# Tuning a minibinder against a FlgN family protein

The target is a FlgN family protein from Desulfonatronospira.

Target sequence: MKDGPACLDIALELGREELTHLQEANLDEAERLSLKRKDVMDRAFAAPPVQEKDEFLEKLDRLQNLQNRITASARELHATLSQELKKIRTENKRFTGYRKASTVTPMFNAKLHKKG

Starting binder: MIIRILKKILKFLKEIEDEDDDDDEYDYVQVQFLLRLLYALIRYAQEYYGDGFKKFYKEYEKIAKEPPSIKDLRKELMKLAEELIEEIEKAQ

In silico complex, binder last:
Amino acid sequence: MKDGPACLDIALELGREELTHLQEANLDEAERLSLKRKDVMDRAFAAPPVQEKDEFLEKLDRLQNLQNRITASARELHATLSQELKKIRTENKRFTGYRKASTVTPMFNAKLHKKG
Amino acid sequence: MIIRILKKILKFLKEIEDEDDDDDEYDYVQVQFLLRLLYALIRYAQEYYGDGFKKFYKEYEKIAKEPPSIKDLRKELMKLAEELIEEIEKAQ
Repeated sequence: MKDGPACLDIALELGREELTHLQEANLDEAERLSLKRKDVMDRAFAAPPVQEKDEFLEKLDRLQNLQNRITASARELHATLSQELKKIRTENKRFTGYRKASTVTPMFNAKLHKKG
Repeated sequence: MIIRILKKILKFLKEIEDEDDDDDEYDYVQVQFLLRLLYALIRYAQEYYGDGFKKFYKEYEKIAKEPPSIKDLRKELMKLAEELIEEIEKAQ
């Protein structure tokens, strides 16, 4: 069984790789690495407290900072993708509106003209 | 130390307080990470300061078992972190 600090070192490495894949938009690999990192963190957090508590806590501090960076990178990617999707939806909406305009009902116009 | 990490958790949770989007996938991932981190911190607080910190496991369990929304979960995590800081300061 690996001790808690060793598990946190592995989690830090997995997190750095995850961040790189997010920056490259490799979402499938980032997700796989995230799941591995979660599993390793679970082992670290469930392990008995170690003698060198300050070392473990310093690695937790670094892991928290890395997690913040991962979340920020993922949010940035999501915002970029959401913006592109909104552009696609807006363009599709205009095409649909074009077709609706082409189905104007002459029946209203016919009634108005015949009244006279 | 533990208090420093807890204060960073509080700072992050305050920064996301004004979001109305409960379905933000990335807030959910971050909050799930913070849950795990808080569990580890309770264990280490118990090791440093004694079994008086065992009461926090029941509070943690309530939060972890039923996260109905990120907004509610955030509030419960902030409360837990604040209570931990207070109790650690008493124990020092």

All structures and outcomes here are computed, not measured, and real binding may differ.

## Mutant 1

Binder Ile5 rests on target Leu57 and Asp61, Ile9 grazes Gln64, and Phe33 nestles among Met41, Leu63, Gln64 and Gln67. How does Ile5→Glu/Ile9→Phe/Phe33→Glu rank against the start?

Prediction: Far below it. The binder shifts, its Glu5 faces negative target Asp61, and Glu33 keeps only Gln67. Repulsion and lost hydrophobic packing probably combine.

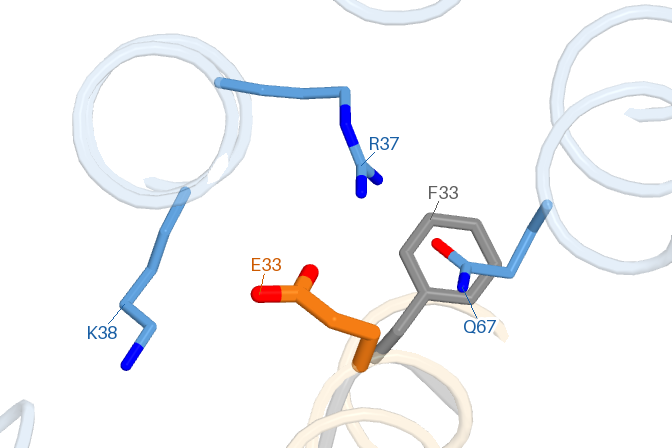
Phe33→Glu (old side chain gray, new orange), with target Arg37, Lys38 and Gln67 in blue. In every panel, a dashed line is a polar contact in that particular model; only those that persist from model to model count as bonds in the text.

## Mutant 2

Binder Arg4 and Arg36 form salt bridges with target Asp61 and Asp42, respectively. Is it true that Arg4→Glu/Ile5→Val/Arg36→Met impairs recognition?

Prediction: True, severely. No reliable placement emerges, plausibly because both acids lose a positive partner.

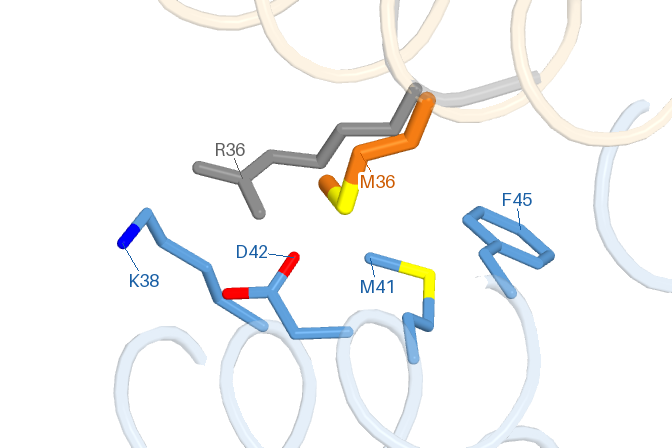
Arg36→Met, overlaid on the earlier pose, with target Lys38, Asp42 and Phe45.

## Mutant 3

Binder Lys8, on helix 1, engages target Asp61, Gln64 and Asn65. What does Lys8→Arg/Phe33→Trp/Arg36→Gln do to affinity?

Prediction: Lowers it sharply. Arg8 keeps only target Asp61, and Gln36 reduces the Asp42 salt bridge to a hydrogen bond. Trp33 retains the same neighbours, though its bulk may fit less well.

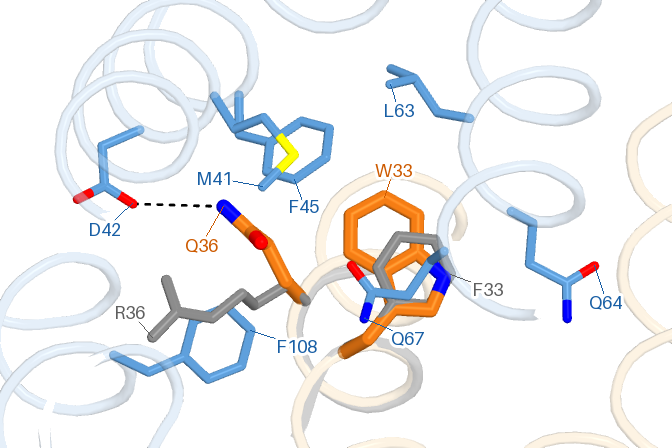
Phe33→Trp/Arg36→Gln with target Met41, Asp42, Phe45 and Leu63.

## Mutant 4

Binder Arg43 hydrogen-bonds to the target backbone from Phe45 to Ala47; the binder's loop residue Glu19 has no steady partner. Would Ile5→Met/Glu19→Asp/Arg36→Pro/Arg43→Asn upgrade binding?

Prediction: No, a downgrade. The binder moves, Asn43 disengages, and Pro36 loses target Asp42. Proline may also strain binder helix 2.

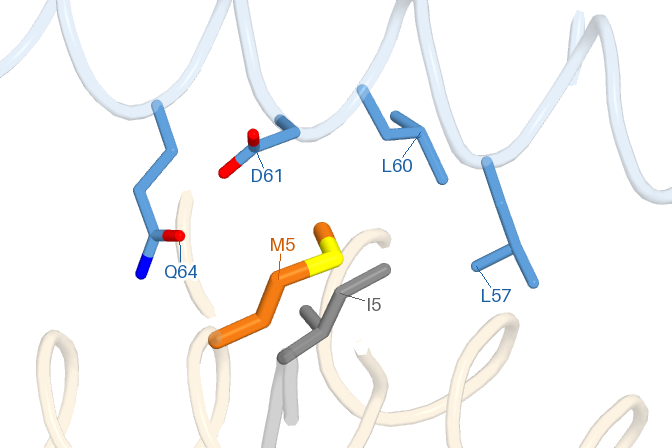
Ile5→Met with target Leu57, Leu60, Asp61 and Gln64.

## Mutant 5

Binder Tyr26 lies against target Ala74, Arg75 and His78, and Leu37 against Leu60 and Gln64; binder Ile3 is free. Is Ile3→Lys/Tyr26→Asp/Arg36→Lys/Leu37→Ile tighter or looser than the running best?

Prediction: Neither; affinity roughly matches. In a shifted pose Asp26 loses contact, but Lys36 still pairs with target Asp42, and Ile37 meets Phe45 and Leu60. Conserving charge and hydrophobicity apparently suffices.

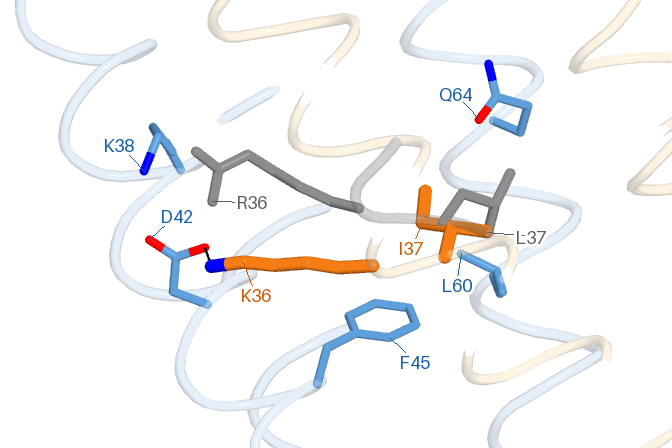
Leu37→Ile/Arg36→Lys with target Asp42, Phe45 and Leu60.

## Mutant 6

Binder Glu47 touches target Pro49 and Lys53, while Tyr48 touches Lys53, Asp54 and Leu57. Does Tyr26→Val/Leu37→Ile/Glu47→Ile/Tyr48→Asn retain less affinity?

Prediction: No, about the same. Val26 preserves its contacts, Ile47 keeps target Pro49, and Asn48 keeps Lys53. Both ends of binder helix 2 seem tolerant.

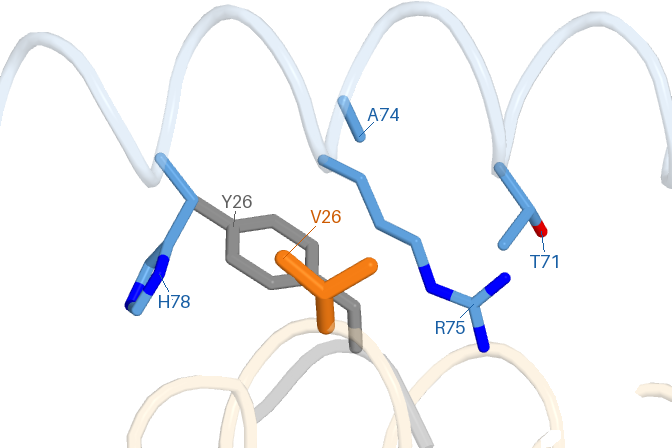
Tyr26→Val with target Ala74, Arg75 and His78.

## Mutant 7

Binder loop residues Glu17 and Asp23 lack steady partners, and Leu34 only brushes target Gln64. Where does Glu17→Lys/Asp23→Met/Tyr26→Leu/Leu34→Gln rank against the running best?

Prediction: Above it, and all four replacements carry forward. The binder repositions: its Gln34 hydrogen-bonds to target Gln64, and its Phe12 reaches Gln64 and Asn68. Pairing amides may help, though no replacement is tested alone.

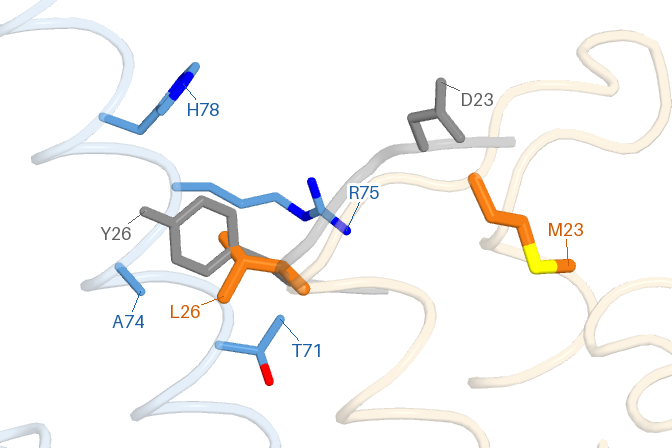
Tyr26→Leu/Asp23→Met with target Ala74, Arg75 and His78.

## Mutant 8

Binder Asp27 forms a salt bridge with target Arg75, and Phe33 still sits against Met41 and Leu63. Is it true that Ile5→Phe/Ile9→Tyr/Asp27→Gln/Phe33→Asn impairs recognition?

Prediction: True, greatly. The pose changes, Gln27 loses the bridge, and Asn33 merely skims the target. A small amide probably cannot replace the ring's packing.

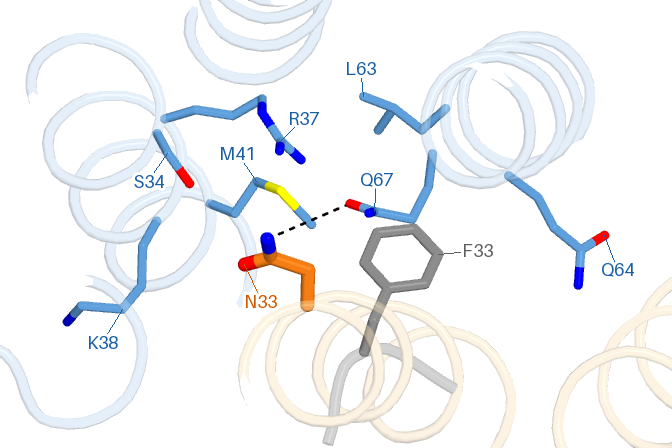
Phe33→Asn with target Met41, Leu63 and Gln67.

## Mutant 9

Binder Arg4, Ile5 and Lys8 converge on target Asp61. What does Arg4→Tyr/Ile5→Trp/Lys8→His do to affinity?

Prediction: Lowers it steeply. The binder's position becomes uncertain, perhaps because two positive charges disappear while bulky tryptophan crowds the site.

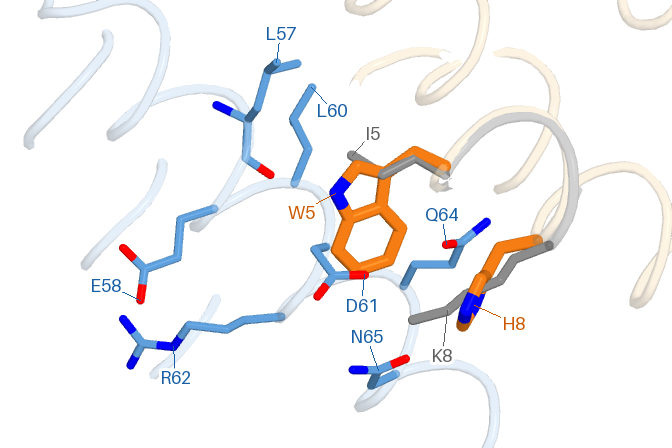
Ile5→Trp/Lys8→His, overlaid on the earlier pose, with target Leu57, Asp61 and Asn65.

## Mutant 10

Binder Gln30 now grazes target Gln67 and Thr71, while Arg36 still pairs with Asp42. Would Ile5→Leu/Gln30→Leu/Arg36→Ser/Leu37→Ile be an upgrade?

Prediction: No, a downgrade. Leu30 meets target Thr71, but Ser36 loses Asp42 and Leu5 loses a backbone hydrogen bond to Gln64. The missing salt bridge is a likely contributor.

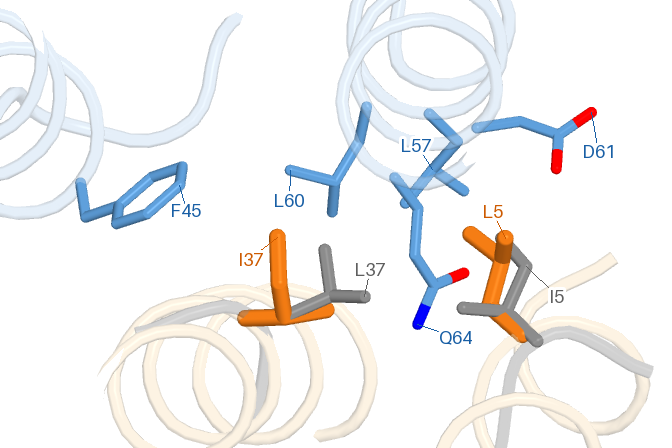
Ile5→Leu/Leu37→Ile with target Phe45, Leu57, Leu60 and Asp61.

## Mutant 11

Binder Met1 touches target Leu57 and Glu58; binder Leu37 and Leu41 cover target Leu60. Is Met1→Phe/Leu37→Glu/Leu41→Phe/Arg43→His tighter or looser?

Prediction: Much looser. Glu37 puts a charge against hydrophobic target Leu60, probably at a cost, and His43 gives up the hydrogen bonds to the target backbone.

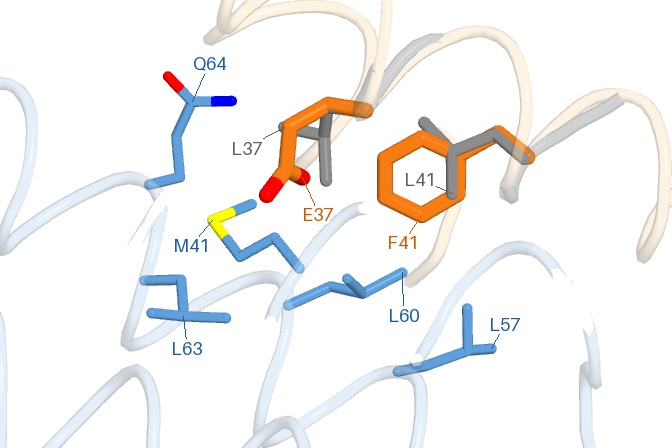
Leu37→Glu/Leu41→Phe with target Leu57, Leu60 and Gln64.

## Mutant 12

Binder Arg4 and Asp27 pair with target Asp61 and Arg75, respectively. Does Arg4→Gln/Asp27→Asn/Gln30→Ser/Arg43→Gln retain less affinity?

Prediction: No, roughly as much. The binder shifts and Gln4 loses its bridge, but Asn27, Ser30 and Gln43 hydrogen-bond to target Arg75, Thr71 and the Phe45 backbone, respectively. These neutral contacts may compensate.

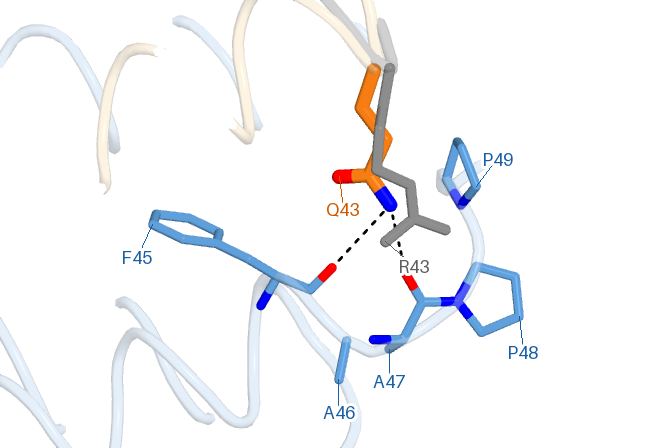
Arg43→Gln with target Phe45, Ala46 and Ala47.

## Mutant 13

Binder Ile2 contacts target Leu57, Phe12 leans on Gln64 and Asn68, and Val29 brushes Gln67. How does Ile2→Met/Phe12→Gln/Val29→Gln rank against the running best?

Prediction: Above it, so all three replacements stay. Met2 keeps target Leu57, Gln29 grazes Lys38, and Gln12 hydrogen-bonds to Gln64 and Asn68. This polar patch may prefer an amide to a ring, though the replacements' contributions cannot be separated.

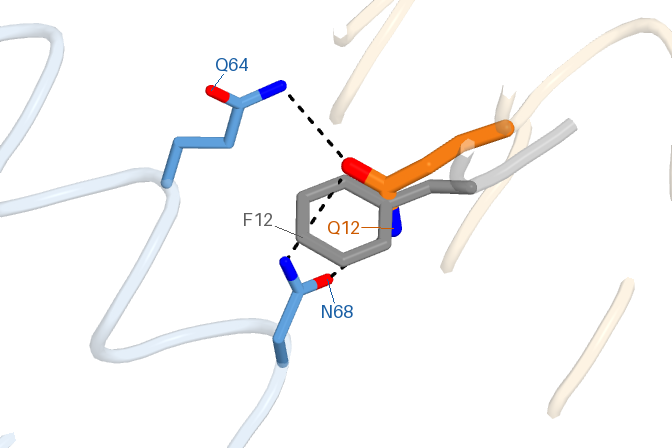
Phe12→Gln with target Gln64 and Asn68.

## Mutant 14

Binder Gln30 now hydrogen-bonds to target Gln67, Asn68 and Thr71, and Leu37 touches Phe45 and Gln64. Is it true that Met1→Asp/Ile9→Ala/Gln30→Ile/Leu37→Asp impairs recognition?

Prediction: True. Asp1 disengages, and Ile30 loses those hydrogen bonds. Asp37 bonds to target Gln64, but its charge is probably unwelcome against target Leu60.

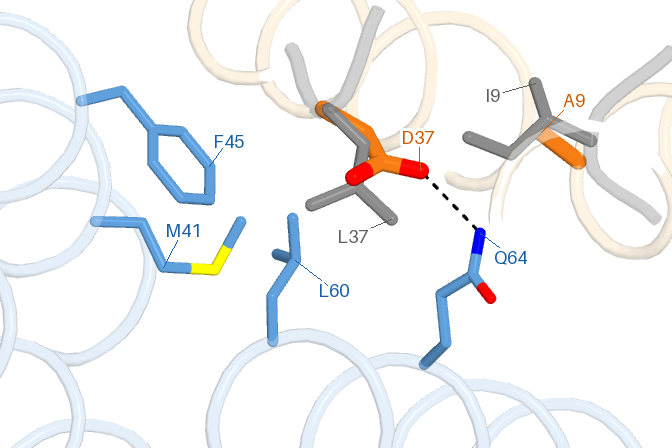
Leu37→Asp/Ile9→Ala with target Phe45, Leu60 and Gln64.

## Mutant 15

Binder Ala40 touches target Phe45, while Tyr44 contacts Pro48, Pro49, Phe56 and nearby backbone. Binder Tyr39 and Ile70 make no lasting contact. What does Tyr39→His/Ala40→Gly/Tyr44→Phe/Ile70→Ala do to affinity?

Prediction: Raises it, making this the running best. His39 lies against target Phe45 and hydrogen-bonds to its backbone, while Phe44 settles on target Lys53, Phe56 and Leu57. Losing the hydroxyl may suit that largely hydrophobic surface, but any of the four replacements could contribute.

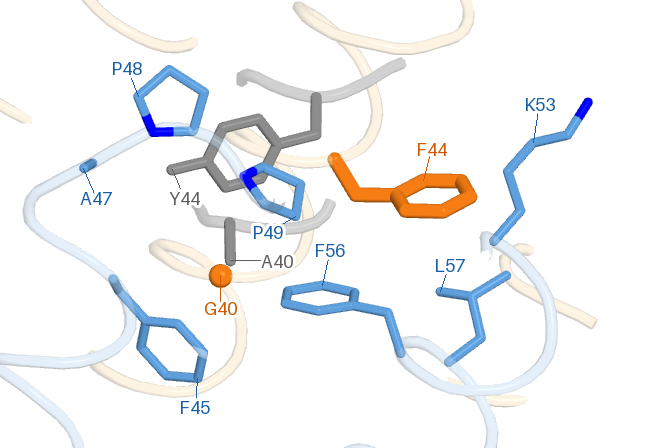
Tyr44→Phe/Ala40→Gly with target Phe45, Lys53, Phe56 and Leu57.

## Mutant 16

Binder Met2 touches target Leu57, Gln30 bonds to Asn68 and Thr71, and Glu47 rests on Pro49. Would Met2→Leu/Gln30→Leu/Glu47→Lys be an upgrade?

Prediction: No, more of a wash, and it is not kept. Leu30 loses its hydrogen bonds, while Lys47 gains one to the backbone of target Pro49, possibly offsetting the loss.

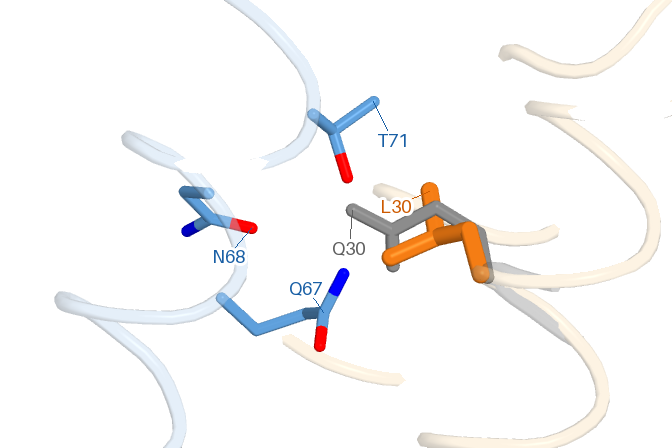
Gln30→Leu with target Gln67, Asn68 and Thr71.

## Mutant 17

Binder Phe33 and Leu37 cover the patch around target Met41, Leu60 and Leu63, while Gly40 skims Phe45, Phe56 and Leu60. Is Phe33→Leu/Leu37→Ser/Gly40→Tyr tighter or looser?

Prediction: Far looser. Leu33 loses target Leu63 and Gln64, and Ser37 loses Leu60. Tyr40 presses against target Phe45 and Phe56, apparently without making up for the thinner central packing.

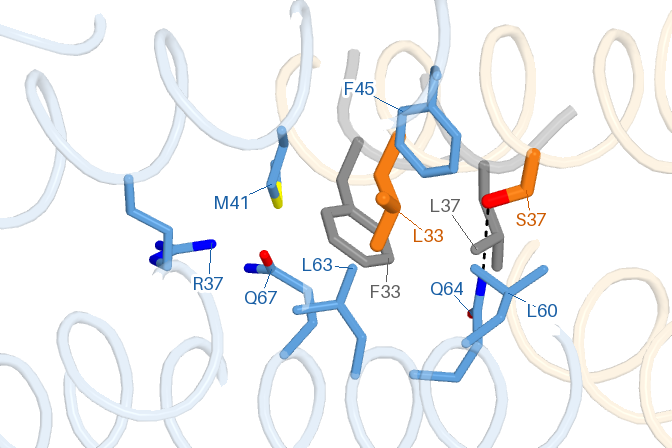
Phe33→Leu/Leu37→Ser with target Met41, Leu60, Leu63 and Gln64.

## What the predictions favor

Mutant 15, which inherits the replacements of mutants 7 and 13, is the overall best and is predicted to bind far better than the start.

Final binder: MMIRILKKILKQLKEIKDEDDDMDELDYQQVQFQLRLLHGLIRFAQEYYGDGFKKFYKEYEKIAKEPPSAKDLRKELMKLAEELIEEIEKAQ

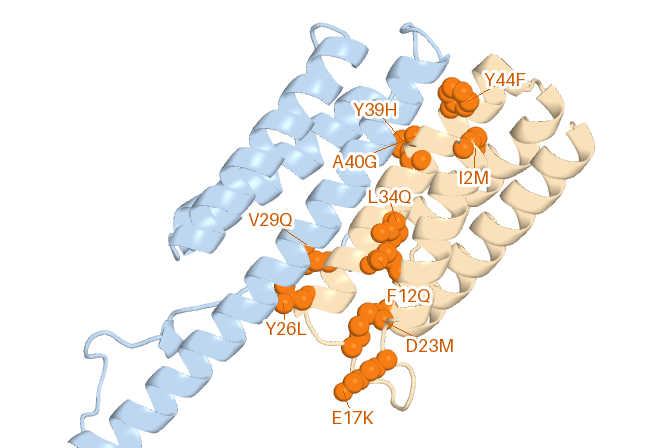
The final complex, target pale blue and binder pale orange, with side chains that differ from the start as orange spheres.

The predictions favor a hydrophobic centre: binder Phe33 against target Met41 and Leu63, Ile5 against Leu57, and leucine or isoleucine at 37 against Leu60. Every mutant replacing Ile5 or Phe33 falls behind, although always with other replacements present. Beside this centre, they favor positive charges: binder Lys8 for target Asp61, and arginine or lysine at 36 for target Asp42.

Predicted gains accompany glutamines at binder positions 12 and 34, near target Gln64 and Asn68, and binder His39 and Phe44, near target Phe45 and Phe56. These arrive in groups, and the glutamines' hydrogen bonds do not persist in the final model. Binder positions 26, 30, 47 and 48 appear more forgiving.

The predictions argue against acids or serine at binder position 37, a larger, smaller or polar substitute for Phe33, an uncharged residue at 36, and leaving target Asp61 without a positive partner.